# Designing a minibinder against an aspartyl protease

The target is an aspartyl protease from Candidatus Marsarchaeota group 2.

Target sequence: MRLHLGYWAPQQPIVLEVMLRNPKTGGFLPKQLLILDTGFRGLKAVALSLGTCRRLGLGIKDSKVVRSANGFQDTPVADDVAVEVMGRRVLSNVIVVELDPGLISLDLASSLFDSLEIDFHSGKVWAEIDGTQK

Starting binder sequence: DTIDIGGSISQAAFSRFFDEMLEDAREYLKSKDPEDRKQLRVYMRLLIAYAKSRKDNKDYKLSDKQVKDAYDLYKEYKSQ

Structure prediction before any mutation:
């Protein structure tokens, strides 16, 4: 099944639209825009701001060292979140990073989608989802 | 296993993040709820780690007031 779920414009990152849900409380944020960050590796995760975690009711449970262009930083790890796209739901780790929009890791994207297609002329990003839950 | 991100966090964003954590910790400090006390413990560990790293990491600028506020909050937390 092929879905239009993302956007791209010249000089801009690839942005995907998802729903985020707290699996414990059912609290959710619809139509959340997250950057597909292919450099976000090493964890099946989203990076969300502290404010977004607060709105979802996610507590902070731990920390992990994260490497960025600025070097290494102790980065809070929040409770897991469900990432939902058109009938598919994947449980994801959450790291707390003050970015707007937040990020989707490559490991998470590969769990959500079979493939992504970027149409640079229209600025549309399409996802292929098998439709079979595993 | 190293966790990487492809971008960088601005100094201003880090400073705001630190202030937000301080405010959350202050609110948790007022609570007797066991779940809030678990959050407070994690917040205090992180805030002190960030305040200590200021001496060794000039890329993450915290003001003297921010550092003092974190240590003052930690002293209050320990007194409980």
């Amino acid at each position: 099944m092929r879905l239009h779920l993302g956007y791209w414009a010249p000089q801009q990152p690839i942005v995907l639209e998802v729903m985020l849900r707290n699996p414990k409380t059912g609290g959710f944020l619809p139509k959340q825009l997250l950057i597909l960050d292919t450099g976000f590796r090493g964890l099946k995760a989203v990076a969300l701001s502290l404010g977004t975690c607060r709105r979802l009711g996610l507590g902070i449970k731990d920390s992990k060292v994260v490497r960025s262009a600025n070097g290494f930083q102790d980065t809070p790890v929040a409770d897991d979140v469900a990432v939902e796209v058109m009938g598919r739901r994947v449980l994801s780790n959450v790291i707390v990073v003050e970015l707007d929009p937040g990020l989707i890791s490559l490991d998470l994207a590969s769990s959500l989608f079979d493939s992504l297609e970027i149409d640079f002329h229209s600025g549309k990003v399409w996802a292929e989802i098998d439709g079979t839950q595993k | 296993d190293t966790i990487d991100i492809g971008g960088s966090i601005s100094q201003a964003a880090f400073s705001r993040f630190f202030d937000e954590m301080l405010e959350d910790a202050r609110e948790y400090l007022k609570s007797k709820d066991p779940e809030d006390r678990k959050q407070l413990r994690v917040y205090m560990r992180l805030l002190i780690a960030y305040a200590k790293s200021r001496k060794d990491n000039k890329d993450y600028k915290l003001s003297d007031k921010q550092v003092k506020d974190a240590y003052d909050l930690y002293k209050e937390y320990k007194s409980q």

All structures and effects on binding described here are computational predictions, not laboratory measurements.

## Round 1: A13K and Y60H

The A13K/Y60H variant's predicted affinity is far lower than that of the parent, here the starting design. Binder Ala13, in helix 1, only grazes target Glu98, while the loop residue Tyr60 rests against target Gln73. The variant cannot be placed reliably on the target, so its contacts are unknown and neither substitution can be singled out. The parent stays.

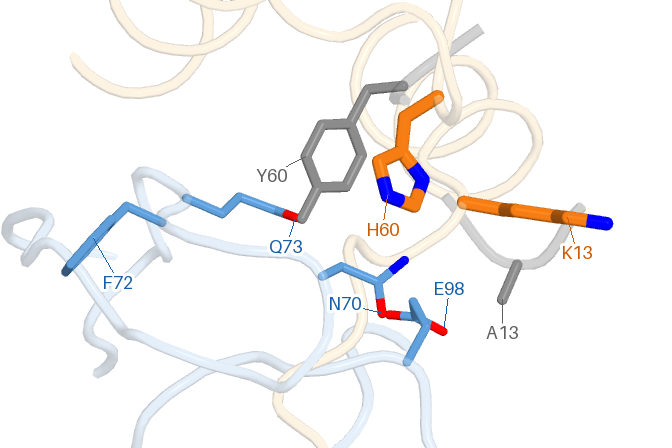
A13K and Y60H, overlaid on the parent's pose near target Asn70, Phe72, Gln73 and Glu98, with old side chains gray, new ones orange and target residues blue. Throughout, dashed lines are the polar contacts of just the one model drawn; the text goes by what most predictions agree on, which may be fewer bonds.

## Round 2: F17V and Y50L

Scoring F17V with Y50L suggests much poorer binding. In binder helix 1, Phe17 lies against target Leu50, Pro76 and Glu98; valine picks up Val97 but no longer reaches Leu50. In helix 2, leucine keeps Tyr50's packing on target Asp74 but loses the hydrogen bond to its backbone. Either loss could matter, and the pair is dropped.

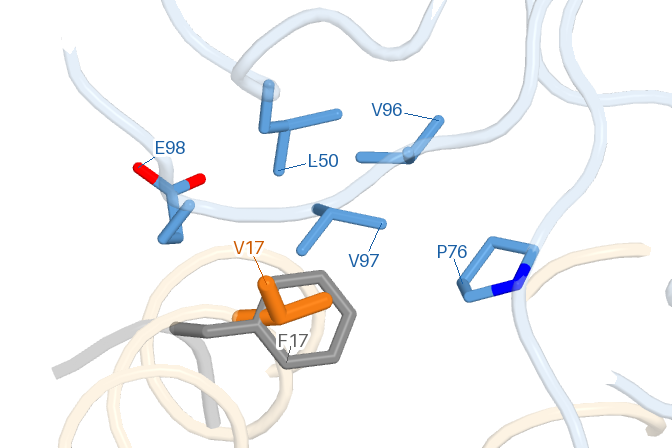
F17V beside target Leu50, Pro76, Val96, Val97 and Glu98.

## Round 3: K58P

In our computational screen, K58P is predicted to leave binding about unchanged. Neither lysine nor proline at this binder loop position makes a lasting contact with the target. Proline restricts the backbone, which the loop apparently tolerates. The parent is kept.

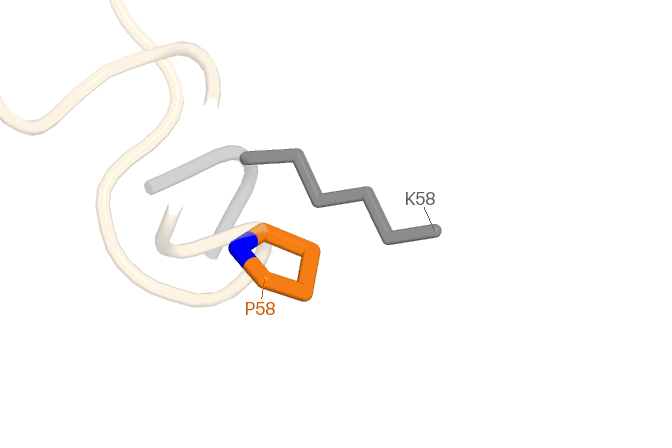
K58P, with no target residue close enough to be drawn.

## Round 4: E20L

For predicted binding, E20L is harmful. Glu20, in binder helix 1, forms a salt bridge with target Arg54, whereas leucine merely brushes target Leu50 and Glu98. The variant seems to give up a charge pair without gaining real hydrophobic packing, so Glu20 stays.

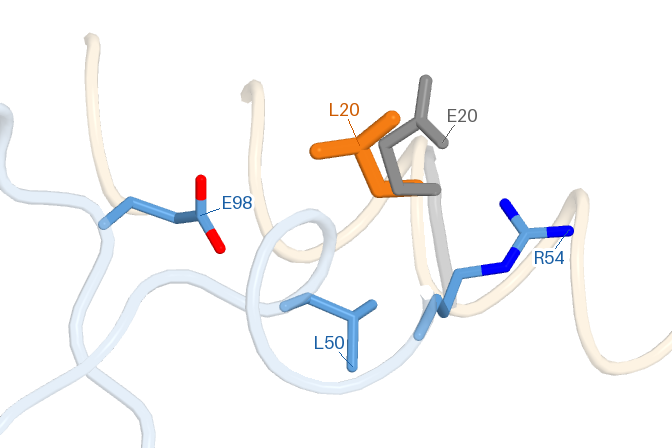
E20L near target Leu50, Arg54 and Glu98.

## Round 5: I9L and R45H

Predicted binding by the I9L/R45H variant trails the parent's by a wide margin. Binder Ile9, in a loop, leans on target Val97, and Arg45, in helix 2, pairs with target Asp62. Histidine is shorter and mostly uncharged, a poor stand-in for arginine. With no dependable model of this complex, however, the cause remains open. Both substitutions are discarded.

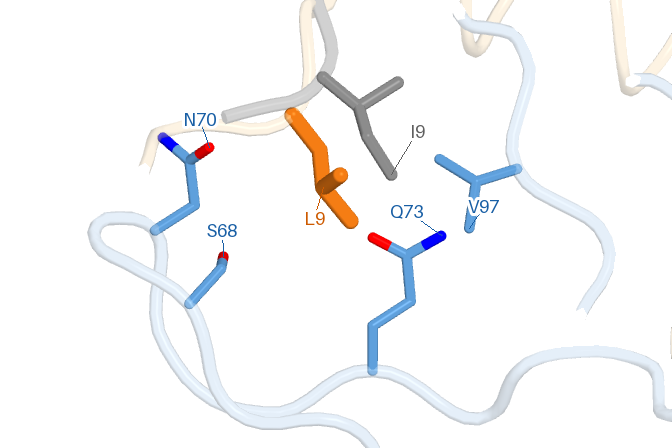
I9L among target Ser68, Asn70, Gln73 and Val97.

## Round 6: A49R

The A49R variant's computed affinity is higher than the parent's. Ala49, in binder helix 2, hardly reaches target Asp74. Arginine forms a salt bridge with that aspartate and a hydrogen bond with target Ser63. Its length and positive charge appear to suit this polar patch, even though binder Leu46 loosens from target Pro76 and binder Glu20 now lies near the like-charged target Glu98. This variant becomes the parent.

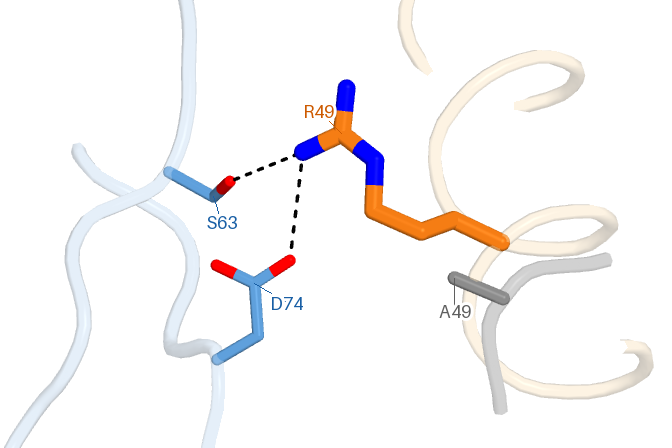
A49R with target Ser63 and Asp74.

## Round 7: N57Y

Scoring N57Y suggests essentially unchanged binding. Binder Asn57 sits in a loop and only skims target Phe72. A tyrosine could in principle stack against that ring, but it finds no stable contact. Asn57 is retained.

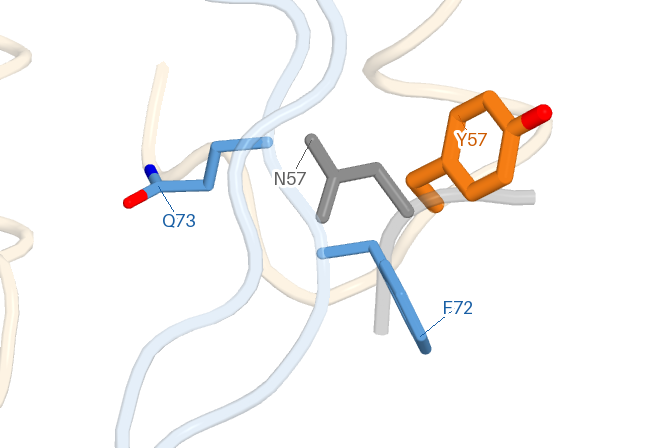
N57Y near target Phe72 and Gln73.

## Round 8: L46V

In our screen, L46V is predicted to weaken binding sharply. Leu46, in binder helix 2, lightly touches target Ile60, Asp62, Ser63 and Pro76, and valine reaches only the last two. Such faint contacts do not fully explain so large an effect. Leucine may fill the space better, and it also favors a helix more than the β-branched valine does. The parent stands.

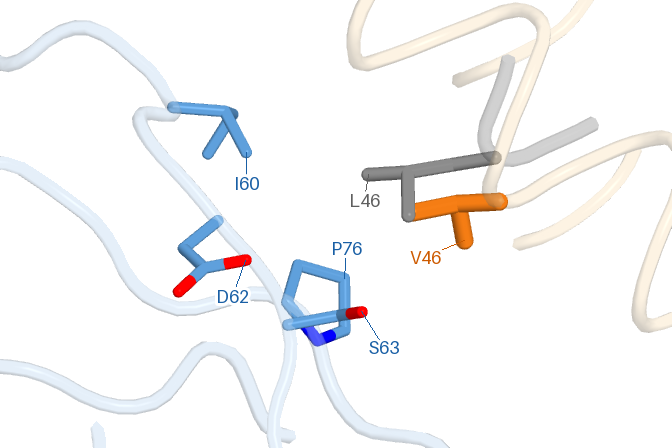
L46V facing target Ile60, Asp62, Ser63 and Pro76.

## Round 9: D59P

For modelled binding, D59P is of little consequence. The binder's loop residue Asp59 grazes target Asn70, Gly71 and Phe72, while proline settles against Asn70. That added packing at the edge of the interface brings no clear benefit, and the substitution is not carried forward.

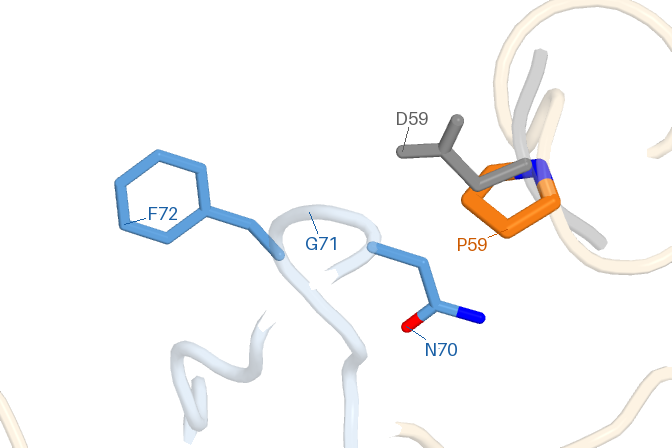
D59P beside target Asn70, Gly71 and Phe72.

## Round 10: S8T

Predicted binding by the S8T variant resembles the parent's. Serine and threonine both rest on target Asn70 from this binder loop. Threonine keeps the hydroxyl and adds a methyl group, which finds no new partner. Ser8 remains.

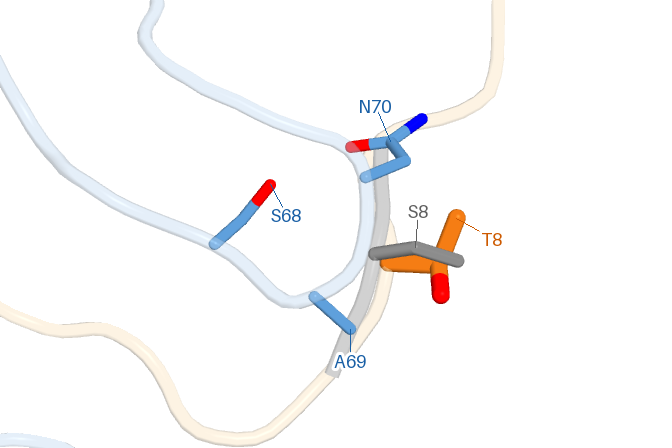
S8T next to target Ser68, Ala69 and Asn70.

## Round 11: A13G and F14Y

The A13G/F14Y variant's expected affinity is far below the parent's. Both positions lie in binder helix 1. Glycine, like alanine, just touches target Glu98, and tyrosine loses Phe14's faint contact with target Gln73. These small changes do not account for the result. Glycine may destabilize the helix, or the added hydroxyl may fit poorly. Neither substitution is kept.

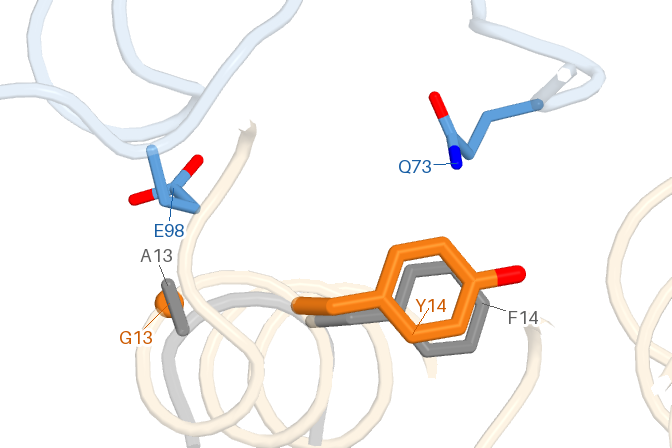
A13G and F14Y near target Gln73 and Glu98.

## Round 12: Y50W

Scoring Y50W suggests poorer binding. Tryptophan preserves the hydrogen bond from binder position 50 to the backbone of target Asp74, but its packing shifts from Asp74 to Pro76. The hydrogen bond alone is apparently not enough, and tyrosine's shape may fit this surface better. Tyr50 stays.

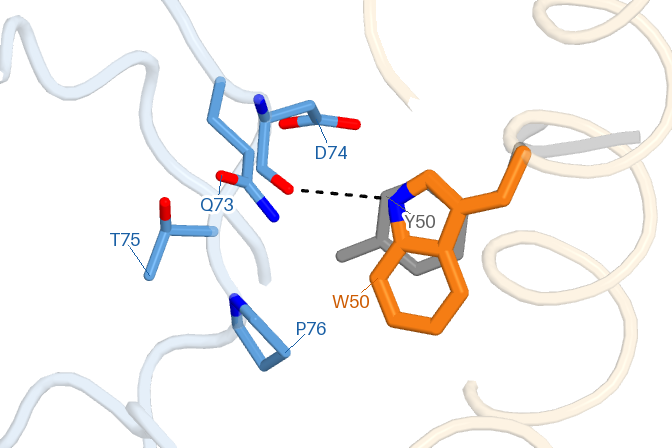
Y50W against target Gln73, Asp74, Thr75 and Pro76.

## Round 13: R45N and L46N

In our screen, R45N with L46N is predicted to weaken binding greatly. In this parent, binder Arg45 only brushes target Lys61 and Asp62, and asparagine loses even that. Asn46 gains a hydrogen bond to target Ser63 but replaces a hydrophobic side chain near target Ile60 and Pro76. The loss fits the preference for leucine seen with L46V, although two adjacent asparagines could also weaken helix 2. The pair is rejected.

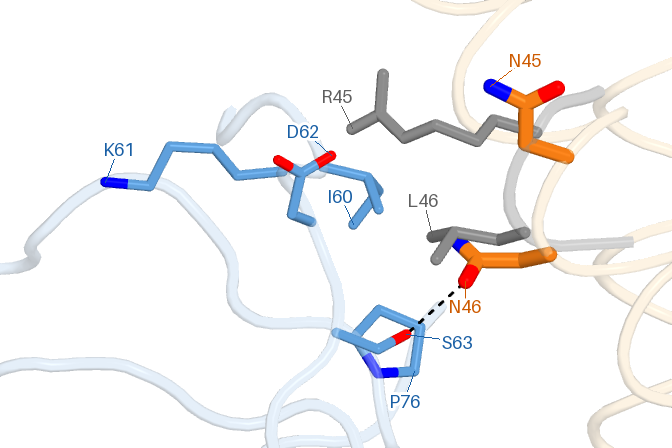
R45N and L46N opposite target Ile60, Lys61, Asp62, Ser63 and Pro76.

## Round 14: I3Q

For predicted binding, I3Q is very harmful. Ile3 lies in the binder's strand, which pairs with the target backbone at Arg67, and its side chain nestles against target Leu43, Lys64 and Val66. Glutamine keeps the pairing, exchanges Leu43 for Phe40 and adds a hydrogen bond to the backbone of target Arg41. That bond probably cannot repay the cost of putting a polar amide in a largely hydrophobic site. Ile3 is retained.

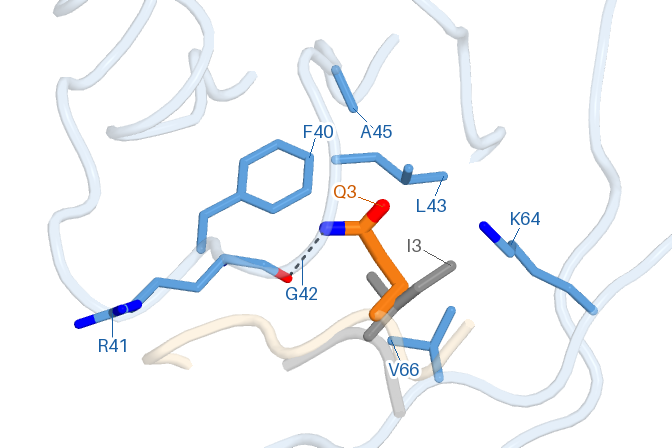
I3Q among target Phe40, Arg41, Gly42, Leu43, Ala45, Lys64 and Val66.

## Round 15: M21K

Modelled binding by the M21K variant falls far short of the parent's. Met21, in binder helix 1, makes only glancing contact with target Leu50. The variant has no trustworthy bound structure, so an explanation is tentative: a charge may be costly in these nonpolar surroundings, or may disturb the binder's own fold. Met21 stays.

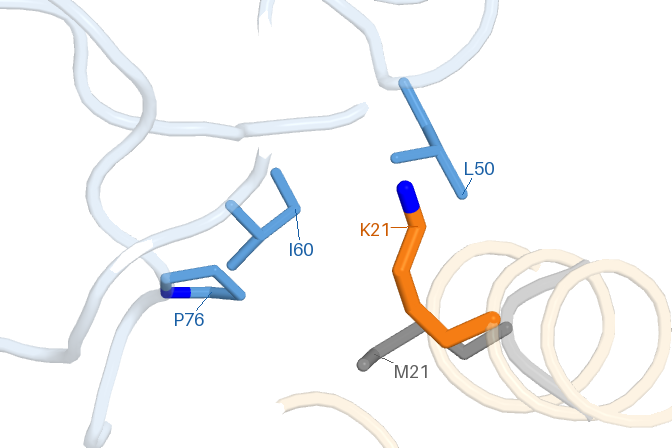
M21K, overlaid on the parent's pose near target Leu50, Ile60 and Pro76.

## Round 16: E20D and Y50F

The E20D/Y50F variant's predicted affinity is lower than the parent's. Aspartate is shorter than binder Glu20, so it sheds the close approach to target Glu98 but also the salt bridge to target Arg54. Phe50 packs against target Asp74 and Pro76 yet lacks the hydroxyl that bonds to the Asp74 backbone. Each substitution removes a polar link, and their shares cannot be separated. The parent is unchanged.

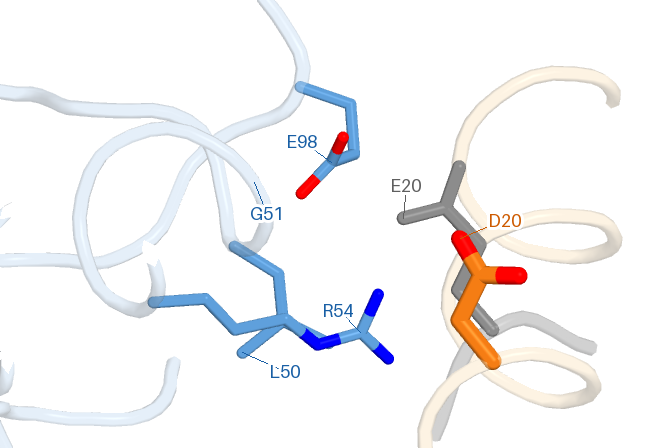
E20D near target Leu50, Gly51, Arg54 and Glu98.

## Round 17: G7A and D24Y

Scoring G7A with D24Y suggests better binding. In the loop after the binder's strand, Ala7 keeps glycine's backbone hydrogen bond with target Ala69, adds one to target Asp37 and packs against target Leu103. In helix 1, Tyr24 trades aspartate's salt bridge with target Arg54 for packing on Arg54 and Leu50.

Target Arg54 also loses binder Glu20, but gains a salt bridge from binder Glu27 and a hydrogen bond from binder Tyr28. Covering more nonpolar surface while keeping the arginine paired plausibly explains the gain, though neither substitution is tested alone. Both enter the new parent.

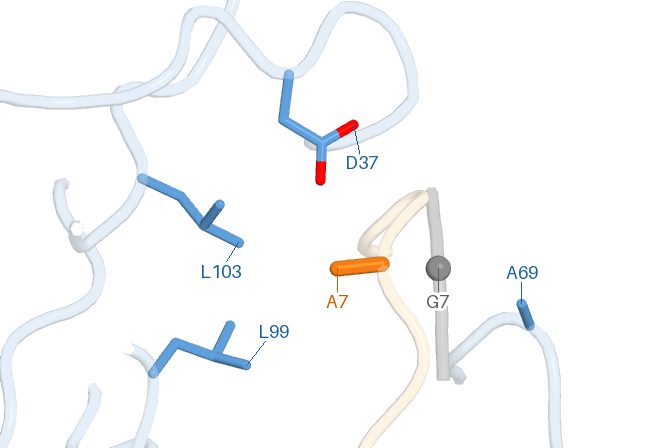
G7A with target Asp37, Ala69, Leu99 and Leu103.

## Round 18: F17L

In our screen, F17L is predicted to strengthen binding. Leucine keeps binder Phe17's contacts with target Leu50, Pro76 and Glu98 and adds Val96. Elsewhere, binder Ile5 shifts from target Ser68 to Ile95, and binder Gly6 gains a backbone hydrogen bond with target Gly39, while Ala7 loses its bond with target Ala69. Leucine may seat more snugly than the rigid ring while still reaching Leu50, which valine misses in round 2. This variant becomes the parent.

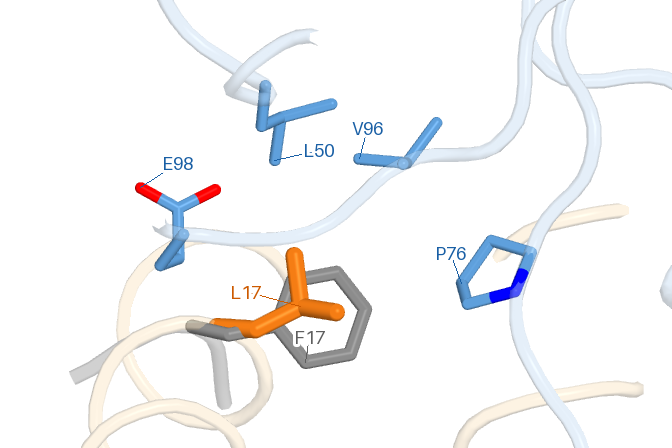
F17L among target Leu50, Pro76, Val96 and Glu98.

## Round 19: I9N

For predicted binding, I9N makes little difference. Binder Ile9 now lies against target Ser68, Gln73 and Val97, with its backbone hydrogen-bonded to target Asn70. Asparagine retains that bond and the Val97 contact, which suggests that this loop position need not be hydrophobic. The parent keeps Ile9.

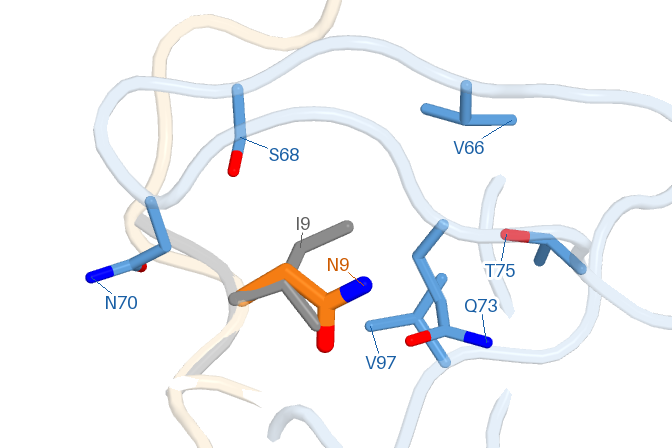
I9N among target Val66, Ser68, Asn70, Gln73, Thr75 and Val97.

## The final design

The best design comes from round 18 and carries G7A, F17L, D24Y and A49R. It is predicted to bind far better than the starting design, and its interface is modelled with confidence.

Final binder sequence: DTIDIGASISQAAFSRLFDEMLEYAREYLKSKDPEDRKQLRVYMRLLIRYAKSRKDNKDYKLSDKQVKDAYDLYKEYKSQ

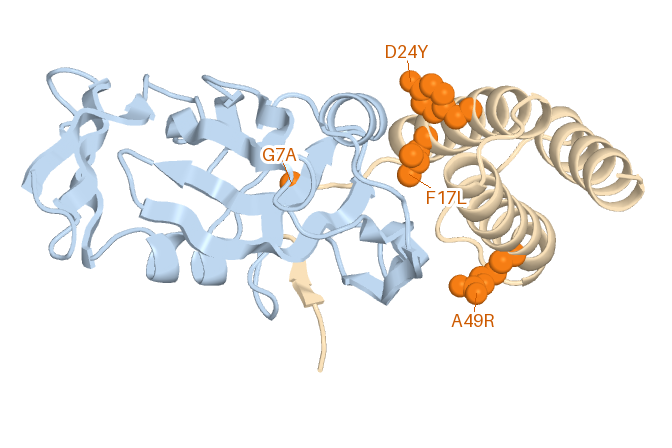
The final complex, with the target pale blue, the binder pale orange and side chains that differ from the start shown as orange spheres.

## What this target wants from a binder

The predictions favor a short binder strand whose backbone pairs with target Arg41 and Arg67. Hydrophobic side chains at binder positions 3 and 5 cover target Phe40, Leu43, Val66 and Ile95, and Asp4 pairs with target Arg67. In the following loop, a small Ala7 fits against target Leu103.

On helix 1, they favor leucine at position 17 against target Leu50, Pro76 and Val96, and methionine over lysine at 21. Target Arg54 is best served by an acidic partner, first binder Glu20 and finally Glu27, with Tyr24 and Tyr28 alongside. The evidence for Tyr24 and Ala7 is joint.

On helix 2, they favor leucine at 46, arginine at 49 to reach target Ser63 and Asp74, and tyrosine at 50 for both packing and a hydrogen bond at Asp74. Binder Arg45 adds a salt bridge with target Asp62.

The models argue against glutamine at binder position 3, lysine at 21, a shorter side chain at 46, a bulkier ring at 50, and removing a salt bridge to target Arg54 with nothing in its place. Even lightly touching helix residues can be sensitive, whereas the single substitutions tried at loop positions 8, 9 and 57 to 59 leave predicted binding about the same.